The binder covered a stretch of surface made mostly of helices, with greasy side chains down the middle and a generous scatter of basic ones around them. The target was a globin from Alphaproteobacteria, possibly one domain of a longer protein. Every structure here was predicted, and every verdict on binding was computed from those predictions; nothing was measured at the bench, so whether any of these designs binds is unknown.

The target chain read: MTPDQIRLVQDSFREVVPIRAAAAALFYERLFAIDGNLRALFPVRDMTKQGAKLMASLGFVVHGLDRADTILPIVRELAKRHVGYGVEEHHYPIVGQALIETLAAGLGPAFTPAVREAWAAAYGLLASVMITAAREVQLAA

The binder, a 65-residue minibinder, started as: SEEERRRVRRILRRILRRNRRELRELKRAGAPRGAIEEVELAVFALELMLDPGLAKRMGIPYPSV

This is the structural model for those sequences.
Amino acid sequence: MTPDQIRLVQDSFREVVPIRAAAAALFYERLFAIDGNLRALFPVRDMTKQGAKLMASLGFVVHGLDRADTILPIVRELAKRHVGYGVEEHHYPIVGQALIETLAAGLGPAFTPAVREAWAAAYGLLASVMITAAREVQLAA
Amino acid sequence: SEEERRRVRRILRRILRRNRRELRELKRAGAPRGAIEEVELAVFALELMLDPGLAKRMGIPYPSV
């Protein structure tokens, strides 16, 4: 990612933070619309707390993008835990699509092609790290 | 491994100290609310990861390290 792309992600995310509860709700709506089978990974009735977790995790990652080497060990550890929850590699593109759709709706005209590309690059980086960490757990078995 | 968990916790604490410092500086400078809230969200995530008691008291399903 370029410094300009990191800045675009961080600046646009600041516009999402005030509406983060609505953004989280929309994210899960989009996620389950793309693949309804994913509901089995979330066996709770109250998604409000799951949404708070999502937004906190996203905030941590977005804020650290300019120091990615520092946060990568944390991201790898989190990815390893998701293997135990039943998350599979083919789920990551679905999550990415839901994220982009959520940002488009939440940012409206501010979601320019440059902002979209920056978020796609950020998610691509994170998904690559998480998939690699997940494969390491499975190979150690 | 237990060693890797201790290493990860040290990294988390260092990041948390840095983010708390940044938050204080933004507040002192009168930064826009959106910038302040973005850092507050990152600090909250770090606190949840480091303190399983906090996550449990709030009922948030955040895995601690």

On the target, the greasy patch included Phe13, Val17, Met55, Ala56, Phe60 and Ile74. Around it sat Arg14, Arg20, Lys49, Lys53, Lys80 and Arg81, with His63 near the middle and Glu77 as a lone acid towards one side. The binder laid two helices across this. Its first helix placed Val8, Ile11, Leu12 and Ile15 near Ile74 and Phe60, while its second set Leu41 among Phe13, Arg20, Met55, Ala56 and Gly59. A short third helix and a tail reached Lys49, Lys53 and Arg81.

The first variant carried three mutations in the second helix: Leu41 to Lys, Ala45 to Leu and Leu48 to Ile. According to the structural model, together they decreased binding to the target, by a large margin. Leu41 had been buried in the greasy patch, Ala45 had rested on the target's Ala56, and Leu48 had only grazed it. The new complex was not predicted reliably enough to read its contacts. A charged lysine probably suited that greasy pocket poorly, but the three changes came together and none could be singled out.

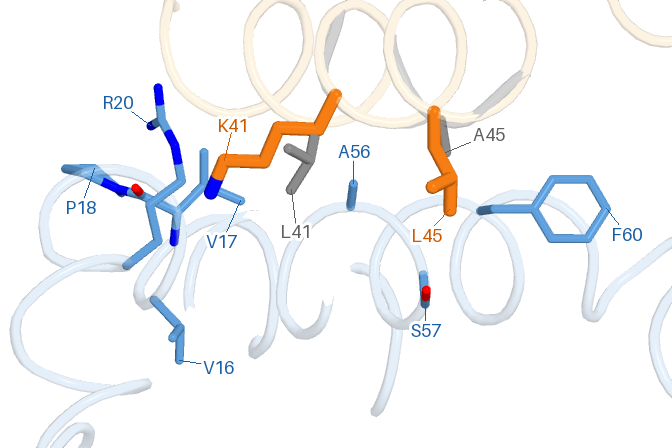
Binder mutations Leu41 to Lys and Ala45 to Leu, with the old side chains in gray, the new ones in orange and target residues including Ala56, Phe60 and Arg20 in blue. Throughout, dashed lines are the polar contacts of just the one model drawn; some don't hold up in repeat predictions, and the text doesn't count them.

Next came Glu22 to Ala, in the first helix. For this mutation and predicted binding to the target, the direction was downward, by a clear step. Glu22 had made a hydrogen bond to the target's His63. Alanine has no polar group in its side chain to replace that bond, which probably explained the loss, although the new pose was too uncertain to confirm it.

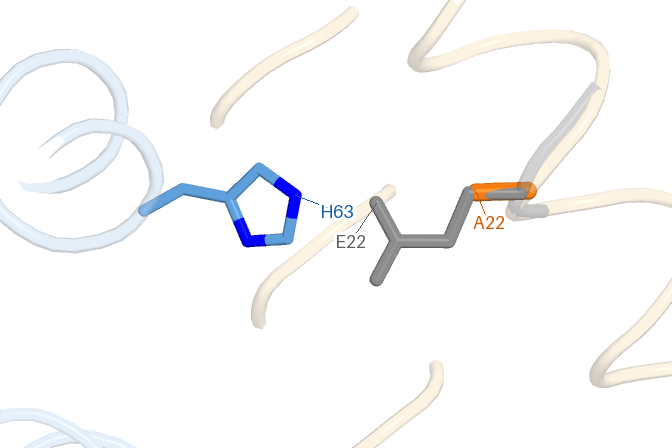
Binder mutation Glu22 to Ala, shown beside the target's His63.

Then there was a triple variant: Glu22 to Arg, Leu41 to Asp and Ser64 to Gln. Swap these in, and the binder ended up a much weaker one, by prediction. The current lead had Glu22 bonded to His63, Leu41 in its greasy pocket, and the backbone of Ser64 hydrogen-bonded to Arg81. None of the replacements could be placed with confidence. An acid among Phe13, Met55 and Ala56 was a likely problem, but the blame could not be divided.

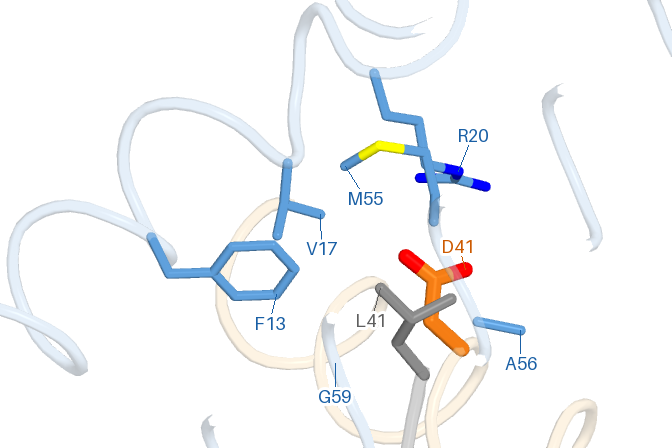
Binder mutation Leu41 to Asp, with the target's Phe13, Val17, Arg20, Met55, Ala56 and Gly59.

The following variant changed one residue in the first helix, Ile15 to Val. Provided this mutation was present, the binder's hold on the target was predicted to tighten, and by a large margin. Ile15 had packed against Phe60 and Thr70; the smaller valine only brushed Thr70 and Ile74. Elsewhere, Val8 now met Glu77, Glu37 met Val17, and Glu38 formed a salt bridge with Arg14, while Leu41 let go of Gly59. The lighter contact at position 15 did not itself explain so large a gain. Val15 was carried forward in the new current lead.

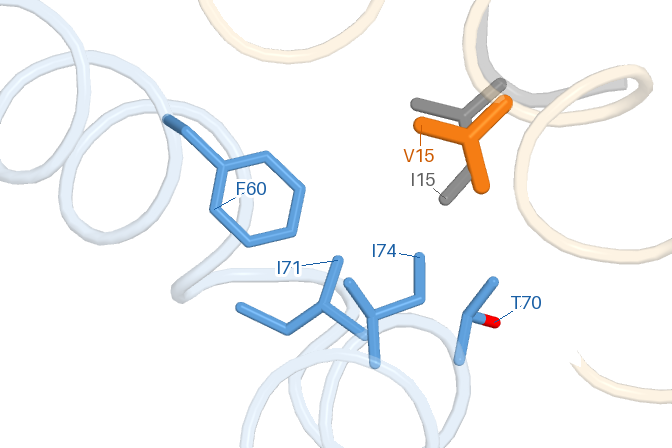
Binder mutation Ile15 to Val, near the target's Phe60, Thr70, Ile71 and Ile74.

On that lead, three mutations were tried together: Glu4 to Tyr and Arg5 to Trp at the start of the first helix, and Gly59 to Asp in a loop. The variant was predicted to bind much less strongly. Glu4 had paired with Lys80 despite sitting near Glu77; Tyr4 made hydrogen bonds to both. Trp5 packed on Glu77, where Arg5 had sat close to Arg81, and Asp59 packed on Lys49. Meanwhile Glu37 lost its salt bridge with Arg20, and Val8 and Arg18 lost packing. Those losses may have outweighed the new contacts, but no single mutation could be held responsible.

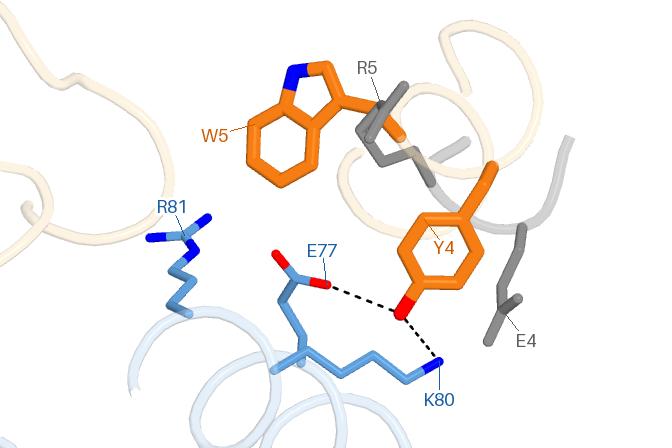
Binder mutations Glu4 to Tyr and Arg5 to Trp, with the target's Glu77, Lys80 and Arg81.

Ala45 to Gln was tested alone. According to the structural model, it decreased binding to the target, and the drop was large. Ala45 had sat snugly on Ala56. Glutamine is both bulkier and polar, a probable mismatch for this spot, though its own contacts could not be read from an unreliable pose.

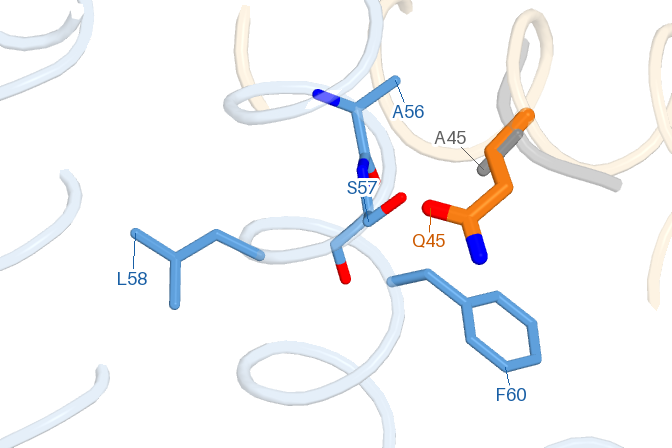
Binder mutation Ala45 to Gln, around the target's Ala56, Ser57, Leu58 and Phe60.

Ser64 to Gln also got a trial of its own, in the tail. For this mutation and predicted binding to the target, the direction was essentially none. The hydrogen bond to Arg81 came from the binder's backbone at this position, and it stayed, which probably explained why the side chain mattered little. Pro63 next door picked up contact with Leu78. The current lead kept Ser64.

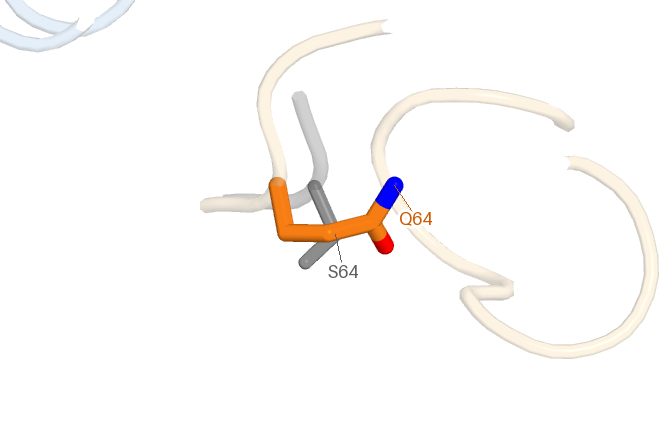
Binder mutation Ser64 to Gln, with no target residue close enough to be drawn.

Next, two mutations went in together: Ala35 to Ser in the second helix and Pro63 to Tyr in the tail. Swap them in, and the binder ended up a stronger one, by a clear predicted step. Position 35 only skimmed Arg14 before and after. Pro63 had packed on Arg81 and His82; Tyr63 instead packed on Lys53 and Leu78 and made a hydrogen bond to Ser57. An aromatic ring with a polar hydroxyl plausibly suited those mixed surroundings, though the pair was never separated. Ser35 and Tyr63 both joined the current lead.

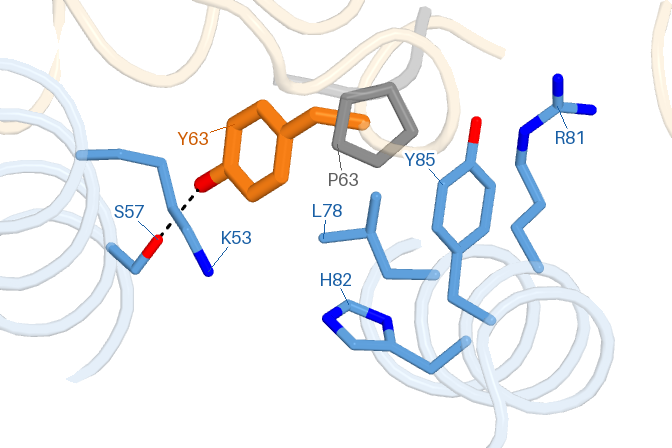
Binder mutation Pro63 to Tyr, among the target's Lys53, Ser57, Leu78, Arg81, His82 and Tyr85.

The neighbouring residue came next, with Tyr62 to Phe. Provided this mutation was present, the binder's hold on the target was predicted to loosen, by a clear step. Both residues kept the backbone hydrogen bond to Arg81 and the packing on the target's Tyr85, but Phe62 lost contact with His82. The only chemical change was a missing hydroxyl, so a polar group was probably worth having there.

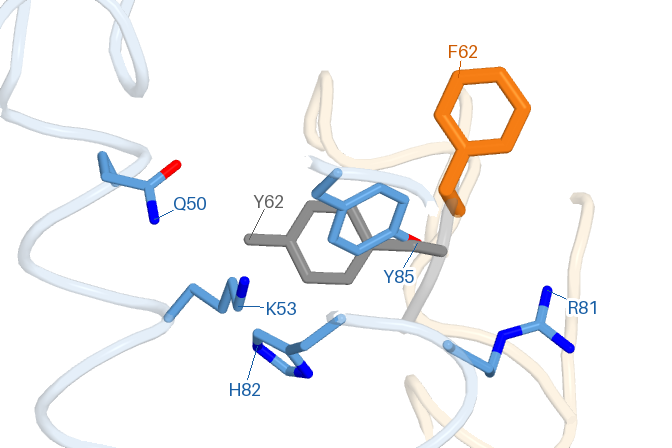
Binder mutation Tyr62 to Phe, near the target's Gln50, Lys53, Arg81, His82 and Tyr85.

Back in the first helix, Arg18 to Thr and Asn19 to Leu were tried as a pair. The variant was predicted to bind much less strongly. Arg18 had been close to Arg67, a like charge, and Thr18 held no steady contact at all. Leu19 did gain packing on Phe60, where Asn19 had barely reached His63. However, Val8 lost Ile74 and Leu41 lost Met55. The contacts were mixed and did not fully explain the size of the fall.

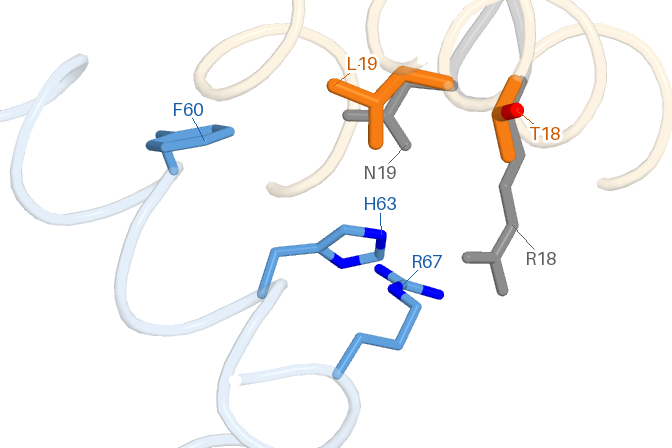
Binder mutations Arg18 to Thr and Asn19 to Leu, with the target's Phe60, His63 and Arg67.

Another triple followed: Glu4 to Arg, Ile11 to Gln and Tyr62 to Asp. According to the structural model, the set increased binding to the target, by a clear step. Arg4 now sat near Lys80, a like charge. Gln11 only touched Thr70 and Ile74, where Ile11 had packed on Pro73 and Ile74. Asp62 moved its backbone hydrogen bond from Arg81 to Lys53 and gave up packing on His82 and Tyr85. An acid in such basic surroundings was a plausible help, but the three were not separated. All three were carried forward.

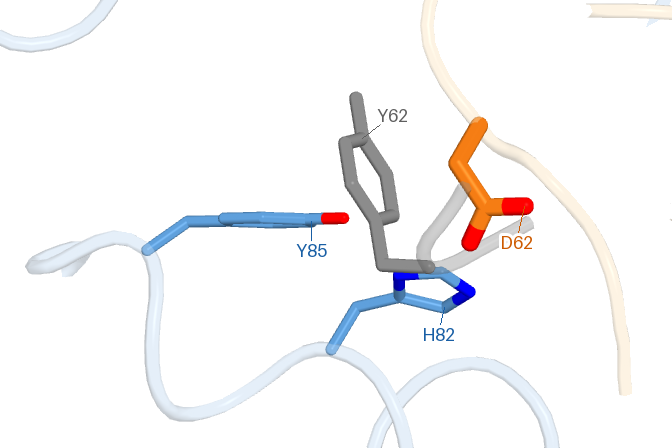
Binder mutation Tyr62 to Asp, with the target's His82 and Tyr85.

Attention then moved to the second helix, with Glu37 to Met. For this mutation and predicted binding to the target, the direction was downward, and steeply so. Glu37 had packed on Val17 and formed a salt bridge with Arg20. Methionine carries no charge to pair with that arginine, the likeliest reason for the loss, although the predicted complex was too unsettled to show where Met37 went.

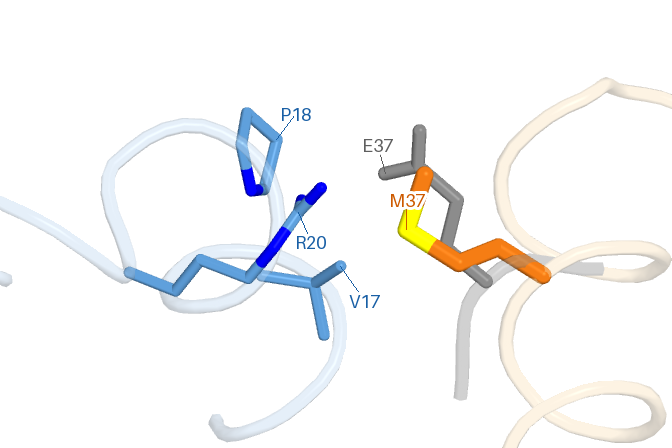
Binder mutation Glu37 to Met, beside the target's Val17, Pro18 and Arg20.

One position along, the mutation was Glu38 to Leu. Swap it in, and the binder ended up a stronger one, again by a clear predicted step. Glu38 had a salt bridge with Arg14, a hydrogen bond to His63 and packing on Phe13. Leu38 gave up the polar bonds but packed on Phe13, Arg14, Val17, Gly59 and His63. A greasy side chain probably suited Phe13 and Val17 better. Leu38 entered the current lead.

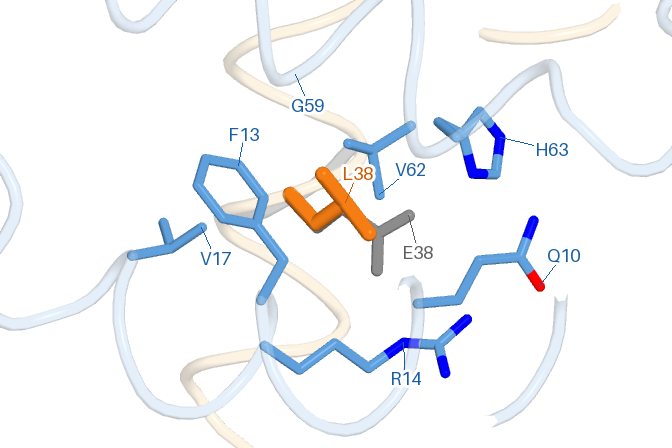
Binder mutation Glu38 to Leu, among the target's Gln10, Phe13, Arg14, Val17, Gly59, Val62 and His63.

Arg5 to Glu came next. Provided this mutation was present, the binder's hold on the target was predicted to loosen, by a clear step. Arg5 had sat near Arg81, so an acid might have looked attractive. Instead Glu5 lay close to Glu77, acid beside acid, which was probably unfavorable. Arg4 did gain a salt bridge with Glu77, but Val8 lost its packing on Ile74.

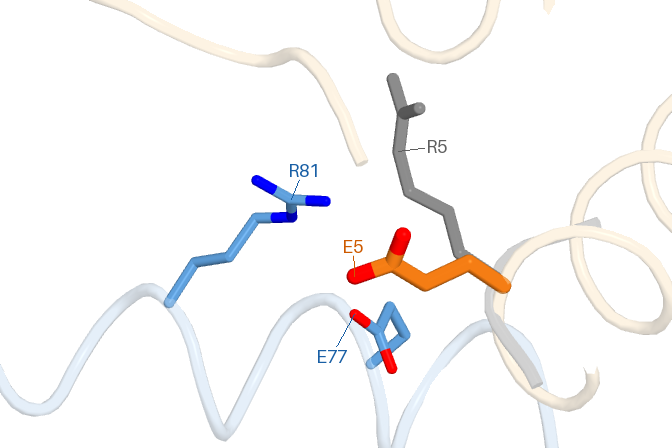
Binder mutation Arg5 to Glu, with the target's Glu77 and Arg81.

The next variant combined Arg18 to Lys, Gly34 to Ser and Met49 to Trp. It was predicted to bind less strongly, by a clear margin. Lys18 stayed near Arg67 but no longer packed on it. Ser34 packed on Arg14, and Trp49 widened its reach from Phe60 and Ile74 to Ser57 and Leu78 as well. Losses fell elsewhere: Val8 left Ile74, Arg33 left Pro18 and Leu38 left Val17. The contacts gave no clear reason, and none of the three could be isolated.

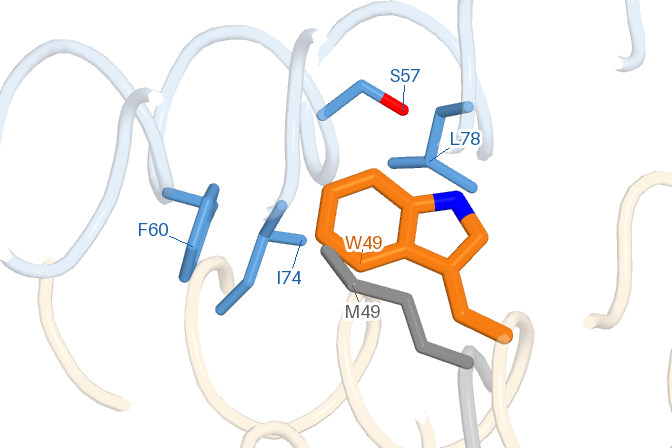
Binder mutation Met49 to Trp, near the target's Ser57, Phe60, Ile74 and Leu78.

Arg4 to Glu put the original residue back at position 4. According to the structural model, it left binding to the target essentially unaffected. Arg4 had been near Lys80; Glu4 formed a salt bridge with Lys80 but sat close to Glu77. The good and bad charge contacts probably cancelled. The current lead kept Arg4.

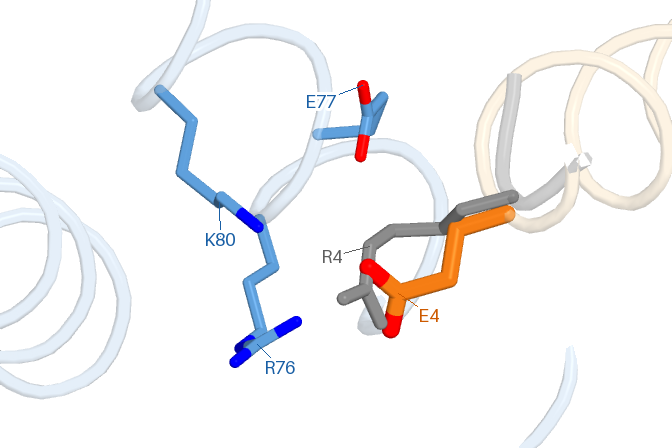
Binder mutation Arg4 to Glu, with the target's Arg76, Glu77 and Lys80.

Glu37 was then changed to Ala. For this mutation and predicted binding to the target, the direction was downward, by a large margin. Ala37 packed on Val17, but the salt bridge with Arg20 was gone, and as with methionine that missing charge was the likely cause. A new salt bridge between Asp62 and Arg81 did not make up for it.

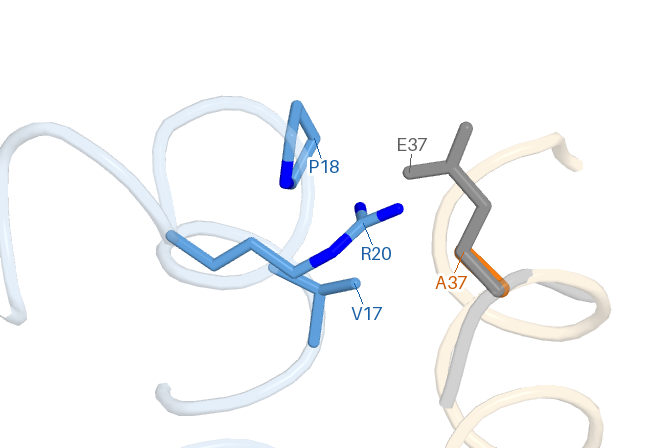
Binder mutation Glu37 to Ala, beside the target's Val17, Pro18 and Arg20.

Arg5 to Asp followed. Swap it in, and the binder ended up a weaker one, by a clear predicted step. Like Glu5, Asp5 sat near Glu77, and the same clash of like charges was the probable reason. Val8 lost Ile74 once more, and Asp62 lost its backbone bond to Lys53.

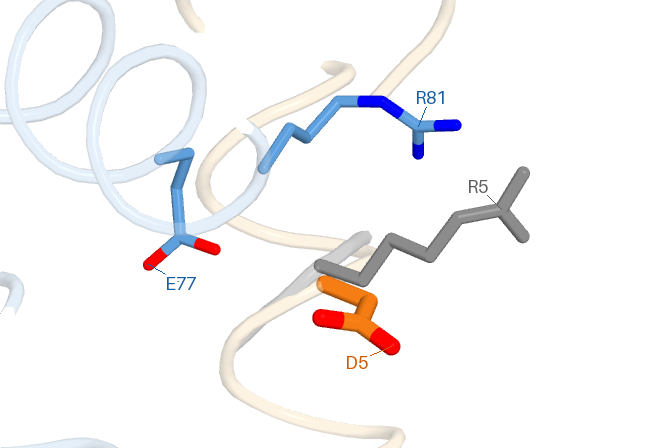
Binder mutation Arg5 to Asp, with the target's Glu77 and Arg81.

That left the lead with Leu38 as the overall best, predicted to bind far more strongly than the starting design. It carried Arg4, Gln11, Val15, Ser35, Leu38, Asp62 and Tyr63, and read: SEERRRRVRRQLRRVLRRNRRELRELKRAGAPRGSIELVELAVFALELMLDPGLAKRMGIPDYSV

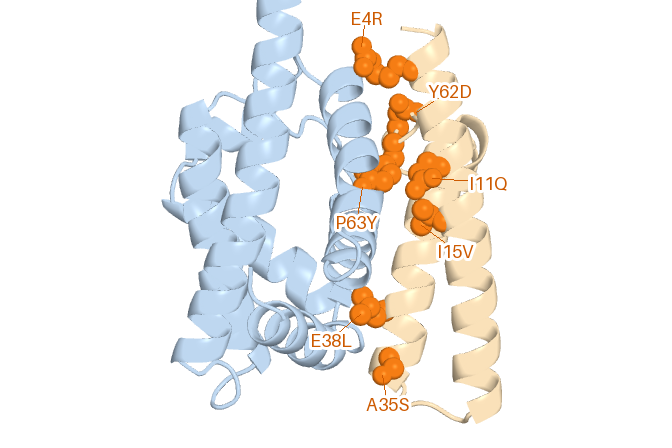
The whole final complex, with the target in pale blue, the binder in pale orange and the side chains that differ from the start as orange spheres.

So what did this target want from a binder? The predictions favored a greasy second helix: Leu38 against Phe13 and Val17, and Leu41 among Val17, Met55 and Ala56. Charged replacements at 41 fell badly, though always in company. Position 45 favored a small alanine against Ala56; glutamine alone was costly there. Beside that greasy strip, Glu37 was needed for Arg20, since neither methionine nor alanine would do.

On the first helix, the predictions favored Val15 over isoleucine, Glu22 facing His63, and a basic residue at position 5, where either acid ended up near Glu77. Position 4 was forgiving between arginine and glutamate. In the tail, they favored Tyr63 against Lys53, Ser57 and Leu78, and a polar side chain at 62, with the caution that Tyr63 and Asp62 both arrived alongside other mutations. Ser64 held on through its backbone, so its side chain was freer to vary.

The things to avoid, on these predictions, were charge in the greasy pocket, bulk with polarity at 45, an acid at position 5 beside Glu77, and the loss of the acid that faced Arg20.